# Side-chain replacements in an antibody Fv against a HicA family toxin

The binder covered a surface of a Streptomyces type II toxin-antitoxin system HicA family toxin made mostly of loops, with some helix and strand. Exposed hydrophobic side chains lay there among acidic and basic ones. All structures and binding outcomes here were computed, and none was measured.

Target sequence: MVGRELKPSEHPKKDVRHVLEKWASQGWVVRKEGHWGKLYCPCEGLCTAIPIAGSPQNEGAHARKVDRLASRCPLPPDAPNRSLTGRARD

Starting Fv: VH: EVQLVESGGGLVQPGGSLRLSCATSGFTISESSLSWVRQPPGKALEWLGFILNEQVGDTTEYSASVKGRFSISRDNSQSILYLQMNTLRAEDSATYYCARGFNLRMDFKYWGQGTSVTVSS VL: DIVMTQSPSSLAVSAGEKVTMSCKSSQSFSGYSYLNFYIAWYQQKPGQSPKLLIYWLTTRYSGVPDRFTGSGSGTDFTLTINGVQAEDLAVYYCKQNSDQPTFGGGTKLELK

Structure prediction before any mutation:
């Protein structure tokens, strides 16, 4: 059922690729599941898992929903300083 | 306290089979991603395969060197991870470790002490 | 598979010196904006199991002294020990953690 890891770049829709790249940079992992995939949090028990549509009716709305749901998950206590490698100056 | 203890290693003839066990404690085995890693004497570490969390369907993956010959399973009620090794070859001689990943990306923060497997006539 | 190449294969230094060892991947983790989550470093002392030192490229694991520093970008990654101590004698392995993890060949650290 759950398959290989998916790269954010494999998603056909730009807005979805962008949100997946954002959360992948925070340690989240996308795996193939169902029609396209699921975005899993970096928590030890995988406390947050978000279905990702391959062909959403509204890709912007889907991306905003994914972003909202992912932002509810606390980061692991030892999360890396992503700002140094991710150019988070902004 | 998290502990992993491998057992079941020994001497086996080429073409034979052996099942290794990894007894676990201090965490919920079904909520963890677990791997087997081996190290031939004096050589580098080699990842062999994993079994992922139950939440993601206990998905297994194997390295090309062992795919089709080795299989990984676990007994959640006994808290034991298994490595079934079939069609053993001399190049399978190594110390075998079980390792617990930090997350789905296999950052191995916990290791067992290893069990030795020797494949020879 | 992604091949991880470590250099040098061994080195000898005096206590207190700065040590740098290299790990190179056979291909970039292109298509990932989260490269720093793919690289880890392990320490293995003679007769012992490996121990995690660094994960997510730069994050020290619990209990690892701050003299150990991970860095790198692209295909080039570095472990630095700033002020080597006798207890640091070990083989050091890098590992990438994309689709299937692969380890480097190791760098053996010796004291003169």
């Amino acid at each position: 059922m759950v398959g290989r890891e998916l790269k954010p770049s494999e998603h056909p829709k730009k807005d979805v690729r962008h949100v997946l790249e954002k959360w992948a940079s925070q340690g989240w992992v996308v795996r193939k599941e169902g029609h396209w995939g699921k975005l899993y949090c970096p928590c030890e028990g995988l406390c947050t898992a978000i279905p990702i549509a391959g062909s959403p009716q509204n890709e912007g709305a889907h991306a905003r929903k994914v972003d909202r749901l992912a932002s509810r998950c606390p980061l692991p206590p030892d999360a890396p300083n992503r700002s140094l490698t991710g150019r988070a100056r902004d | 306290e998290v502990q992993l203890v491998e057992s079941g290693g020994g001497l086996v003839q080429p073409g034979g089979s052996l099942r290794l066990s990894c007894a676990t404690s201090g965490f919920t085995i079904s909520e963890s991603s677990l791997s087997w890693v081996r190290q031939p004497p004096g050589k580098a570490l080699e990842w062999l395969g994993f079994i992922l969390n139950e939440q993601v369907g206990d998905t297994t993956e194997y390295s090309a060197s062992v795919k089709g010959r080795f299989s990984i399973s676990r007994d959640n009620s006994q808290s034991i991870l298994y490595l079934q090794m079939n069609t053993l070859r001399a190049e399978d001689s190594a110390t075998y470790y079980c390792a617990r990943g930090f997350n789905l990306r296999m950052d191995f923060k916990y290791w067992g002490q290893g069990t030795s497997v020797t494949v020879s006539s | 598979d992604i091949v991880m190449t470590q250099s040098p294969s061994s080195l000898a230094v005096s206590a207190g010196e700065k040590v740098t060892m290299s790990c190179k991947s056979s291909q970039s983790f292109s298509g990932y904006s989260y490269l720093n989550f793919y690289i880890a470093w392990y320490q293995q002392k003679p007769g012992q199991s490996p121990k995690l030192l660094i994960y997510w490229l730069t994050t020290r694991y619990s209990g690892v002294p701050d003299r150990f520093t991970g860095s790198g970008s692209g295909t080039d990654f570095t472990l630095t020990i700033n002020g080597v101590q006798a207890e640091d004698l070990a083989v050091y392995y890098c590992k990438q953690n994309s689709d299937q993890p692969t380890f480097g060949g190791g760098t053996k650290l010796e004291l003169k």

Numbering runs sequentially along each chain rather than following an antibody scheme. Binder residues are marked VH or VL.

At the start, VH L104 and V56 lay against a hydrophobic patch formed by target V2, V29, Y40 and L46. VH R100 and K109 paired with target E44, while VL aromatics covered target P8, A24 to G27 and D78 to P80.

## Trial 1: VH S33H, VH F102K, VL Y55F and VL D99E

VH S33, in CDR-H1, had no steady contact, and VH F102, in CDR-H3, rested against target D78. Framework residue VL Y55 packed on and hydrogen-bonded to that same aspartate, while VL D99, in CDR-L3, grazed target R4 and E5. With these replacements, the predictions suggested, the binder might well bind more avidly, and all four were kept.

VH H33 hydrogen-bonded to the target's E44 backbone and packed on its L46. VH K102 formed a salt bridge with target D78, where VL F55 kept only the packing. The longer VL E99 reached target K7 for a salt bridge. Elsewhere, VH N53 lost target L46, and VL Y38 lost its hydrogen bond to target E5. Better charge pairing plausibly outweighed the losses, though no single replacement could be credited.

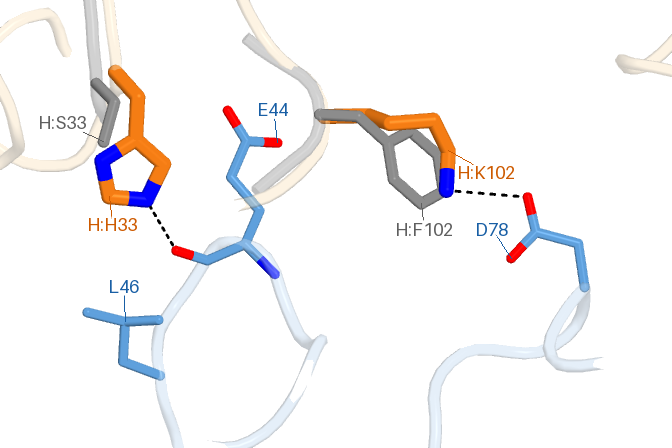
VH F102K and S33H, with old side chains in gray, new ones in orange, and target E44, L46 and D78 in blue. These views use one predicted model apiece and draw its polar contacts as dashes; some don't hold up in repeat predictions, and the text doesn't count them.

## Trial 2: VH V56Y

VH V56, in CDR-H2, packed against target V2, Y40 and L46. Introducing tyrosine was predicted to lower binding sharply, so valine stayed.

No reliable binding pose emerged. A large ring with a polar tip probably could not fit where the compact valine had nestled.

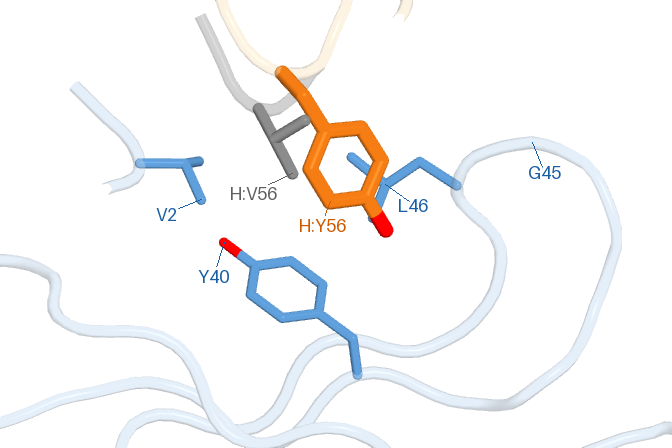
VH V56Y beside target V2, Y40, G45 and L46.

## Trial 3: VH S32A

VH S32, in CDR-H1, only brushed target E44. Predicted binding was essentially unaffected by alanine, and the best design so far stood.

Alanine made the same glancing contact, suggesting that the serine hydroxyl had contributed little.

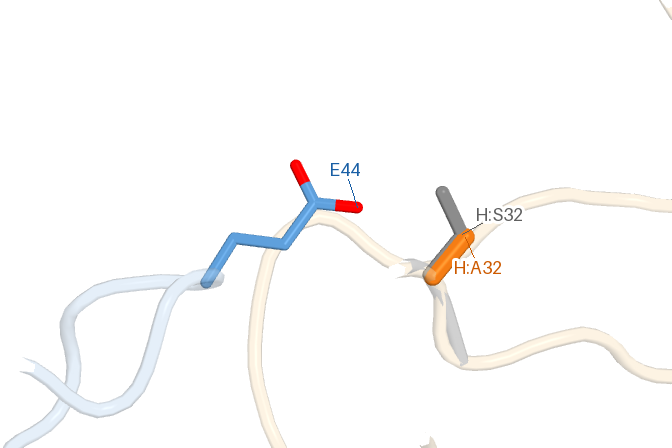
VH S32A near target E44.

## Trial 4: VH V56I, VH T59L, VH R105Y and VL F37Y

VH V56 sat in the hydrophobic patch, and VH T59 hydrogen-bonded to the target's V2 backbone. VH R105 paired with target E5 and packed on V29, while VL F37 lay on target Q26 and P80. Our model estimated that the set greatly diminished binding, and it was dropped.

The variant could not be placed with confidence. Losing a positive charge beside target E5, or crowding the patch, could have been responsible, but the effects were not separable.

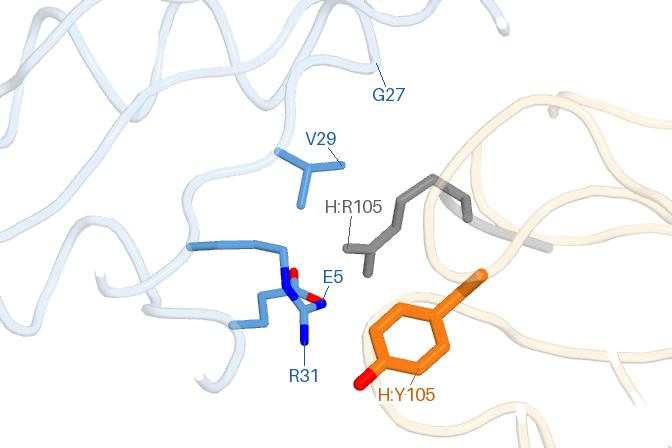
VH R105Y, with the variant laid onto the earlier design's pose, near target E5, G27, V29 and R31.

## Trial 5: VH Q55K

VH Q55, in CDR-H2, packed on target L46 and hydrogen-bonded to its backbone. With lysine swapped in, the Fv ended up a stronger predicted binder and became the best design so far.

Lysine kept the hydrogen bond, though not the packing in this structure, and VL F37 slipped off target P80. The contacts did not explain the gain. Added positive charge may have suited the loop that carries target E44.

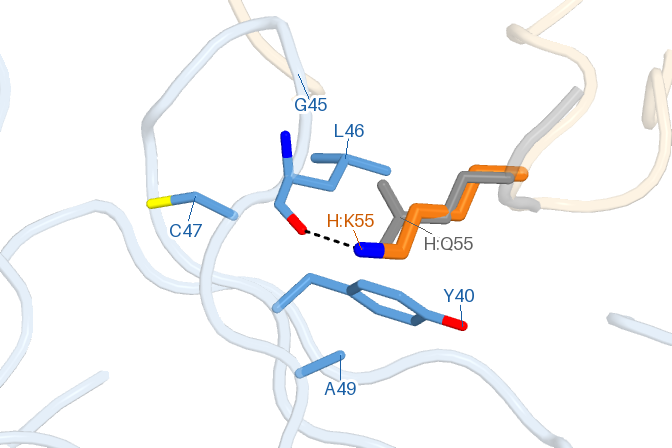
VH Q55K beside target Y40, G45, L46, C47 and A49.

## Trial 6: VH N103K

VH N103, in CDR-H3, made only faint contact with target P42. The computed outcome of lysine here was a greatly destabilized complex, so asparagine remained.

No dependable pose was found. Asparagine may have shaped the loop presenting VH L104, or lysine may have lacked room. Proximity to the acidic target loop was evidently not enough to make a positive charge useful.

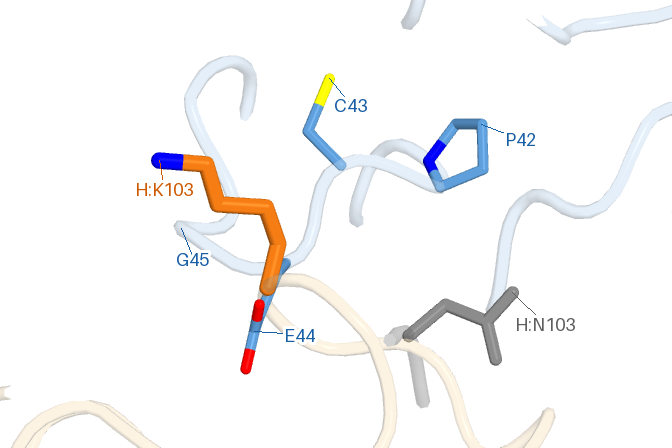
VH N103K, with the variant laid onto the earlier design's pose, near target P42, C43, E44 and G45.

## Trial 7: VH T59Q

VH T59, in CDR-H2, hydrogen-bonded to the backbone of target V2. With glutamine, the modelled binder might well bind much as before, and the replacement was not adopted.

Glutamine instead packed on target G3 and hydrogen-bonded to target R31. One polar contact seemed to have been traded for another of similar worth.

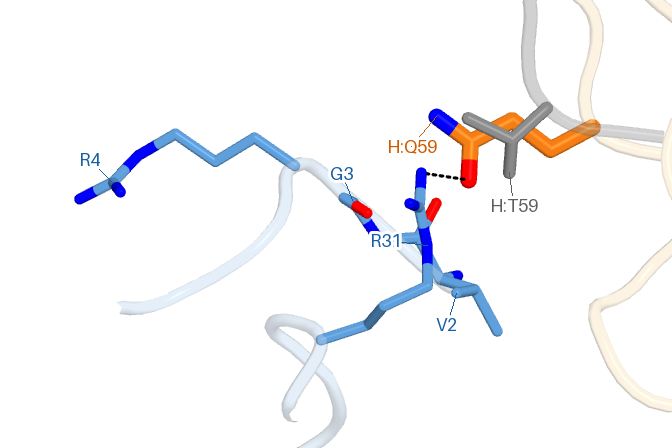
VH T59Q among target V2, G3, R4 and R31.

## Trial 8: VH F50Y

VH F50, in CDR-H2, lay just within reach of target R31. Introducing tyrosine was expected to lower binding, and phenylalanine was retained.

Tyrosine made no steady contact. Although VL F37 regained target P80, target R31 lost both its packing with VH L52 and its salt bridge with VH E61. The added hydroxyl may have disturbed the arrangement around that arginine.

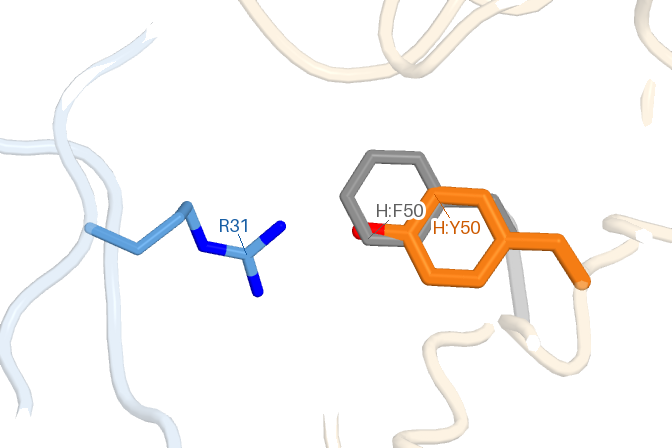
VH F50Y near target R31.

## Trial 9: VL F37Y

VL F37, in CDR-L1, packed on target S25 and Q26. Computed binding was about the same with tyrosine, which was not carried forward.

The new ring only skimmed target S25, so close packing here appeared dispensable. This also made VL F37Y an unlikely sole cause of the loss in trial 4.

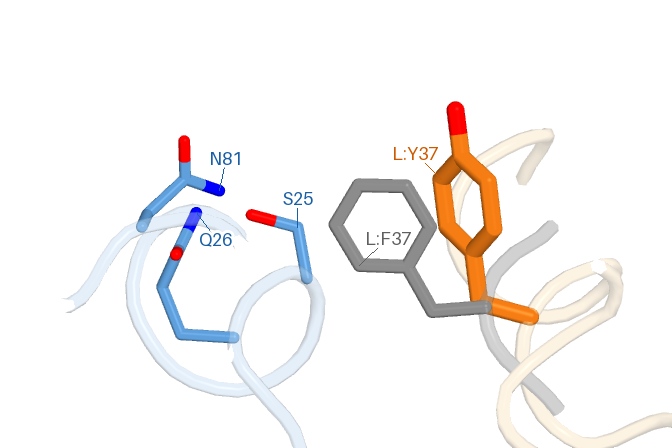
VL F37Y near target S25, Q26 and N81.

## Trial 10: VH N103V, VH L104P, VL Y34L and VL Y61L

VH N103 grazed target P42, and VH L104 packed on target V29, Y40 and L46. VL Y34 covered target P8, A24 and S25, while VL Y61 scarcely reached target D78. Our model estimated that these replacements severely diminished binding, and none was kept.

No convincing complex formed in the prediction. Proline would have removed a central hydrophobic side chain and constrained CDR-H3, but losing VH N103 or the VL Y34 ring could also have mattered.

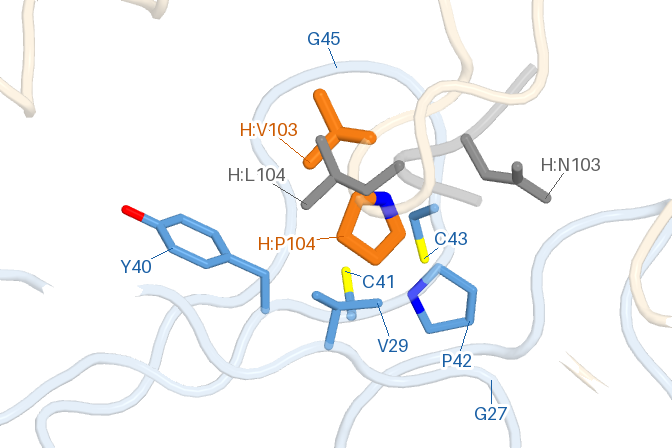
VH L104P and N103V near target G27, V29, Y40, C41, P42, C43 and G45.

## Trial 11: VL Y38F

VL Y38, in CDR-L1, now hydrogen-bonded to the backbone of target A24. With phenylalanine swapped in, the Fv was predicted to bind about like the best design so far, which stayed in place.

Phenylalanine had no steady contact. The lost hydrogen bond was apparently worth little, perhaps because water could substitute for it.

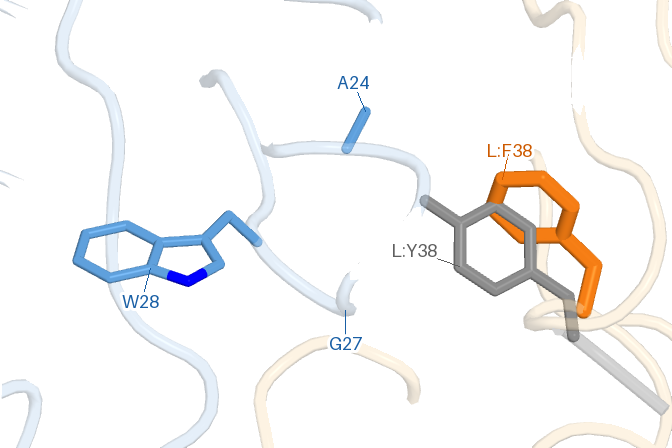
VL Y38F near target A24, G27 and W28.

## Trial 12: VH R105K

VH R105, in CDR-H3, formed a salt bridge with target E5 and packed on target V29. The predicted outcome of lysine was a more stable complex, and this became the best design so far.

Lysine made the same contacts, so they did not account for the difference. Its smaller charged tip may have fitted more easily while its hydrocarbon stem still covered the valine.

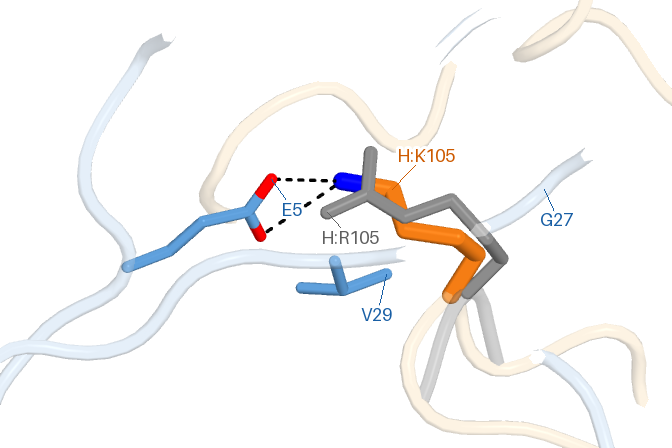
VH R105K beside target E5, G27 and V29.

## Trial 13: VH K55L, VH R100Y, VL Y34R and VL F37L

VH K55 now both packed on target L46 and hydrogen-bonded to its backbone, and VH R100 paired with target E44. VL Y34 spanned target P8, E21, A24 and S25, and VL F37 touched target S25. With these replacements, the modelled binder might well bind far less avidly, and the set was discarded.

Its position on the target was unresolved. The set removed positive charges facing the target's E44 loop along with aromatic cover on the VL side, and either loss could have contributed.

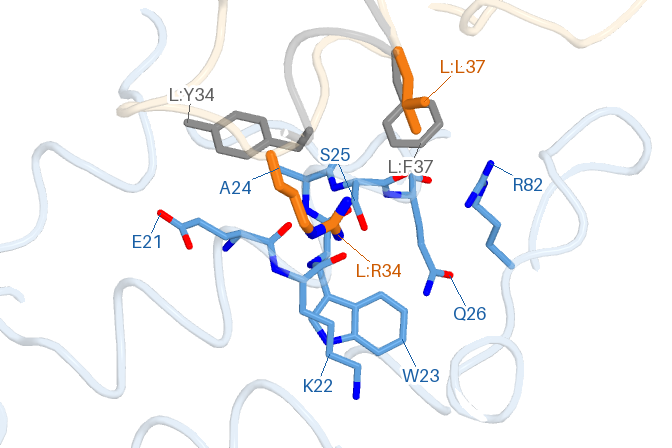
VL Y34R and F37L, with the variant laid onto the earlier design's pose, near target E21 to Q26 and R82.

## Trial 14: VL G31Y

VL G31, in CDR-L1, had no steady contact with the target. Introducing tyrosine was predicted to leave binding roughly intact, and glycine stayed.

The ring found no lasting partner either, and probably remained exposed to solvent.

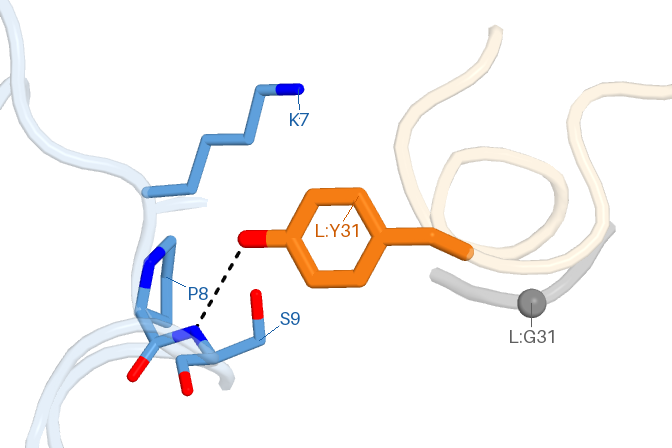
VL G31Y near target K7, P8 and S9.

## Trial 15: VL S98T

VL S98, in CDR-L3, lightly touched target E5 and K7. Predicted binding suffered with threonine, so serine was kept.

Threonine had no steady contact. Losing such faint contacts hardly explained the result, though the branched side chain might have shifted the loop.

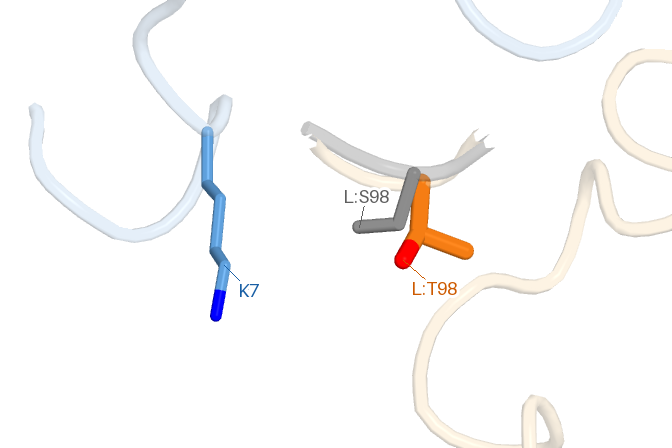
VL S98T near target K7.

## The best design

The overall best came from trial 12 and carried VH S33H, Q55K, F102K and R105K with VL Y55F and D99E. Its predicted binding was far better than the starting design's, with moderate confidence in the modelled interface.

Final Fv: VH: EVQLVESGGGLVQPGGSLRLSCATSGFTISESHLSWVRQPPGKALEWLGFILNEKVGDTTEYSASVKGRFSISRDNSQSILYLQMNTLRAEDSATYYCARGKNLKMDFKYWGQGTSVTVSS VL: DIVMTQSPSSLAVSAGEKVTMSCKSSQSFSGYSYLNFYIAWYQQKPGQSPKLLIFWLTTRYSGVPDRFTGSGSGTDFTLTINGVQAEDLAVYYCKQNSEQPTFGGGTKLELK

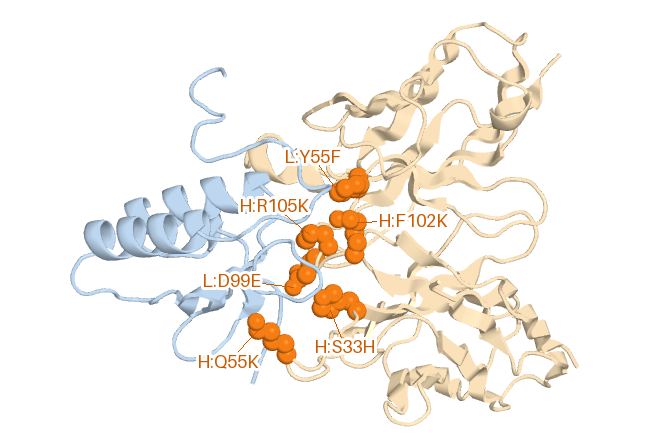
The whole final complex, with the target pale blue, the binder pale orange and side chains that differ from the start as orange spheres.

## What the predictions favored on this target

The predictions favored aliphatic side chains, VH V56 and L104, on the patch of target V2, V29, Y40 and L46. Around it they favored matched charges: VH R100 and K109 for target E44, VH K102 for target D78, VH K105 for target E5, and VH E61 for target R31. Lysine was preferred to arginine at VH 105 and to glutamine at VH 55.

VH H33, K55 and T59 hydrogen-bonded to the target backbone, while VL Y34 and W56 laid aromatic rings over the target's helical and proline-containing surfaces. These contacts were present in the best design, though not all were tested individually. The salt bridge from VL E99 to target K7 did not persist.

The single replacements to avoid were VH V56Y and N103K above all, then VH F50Y and VL S98T. Each added bulk, and all but the first sat at positions with little direct contact, so a light touch did not imply spare room. The replacements tried alone at VH 32 and 59 and VL 31, 37 and 38 were tolerated but brought no clear predicted gain.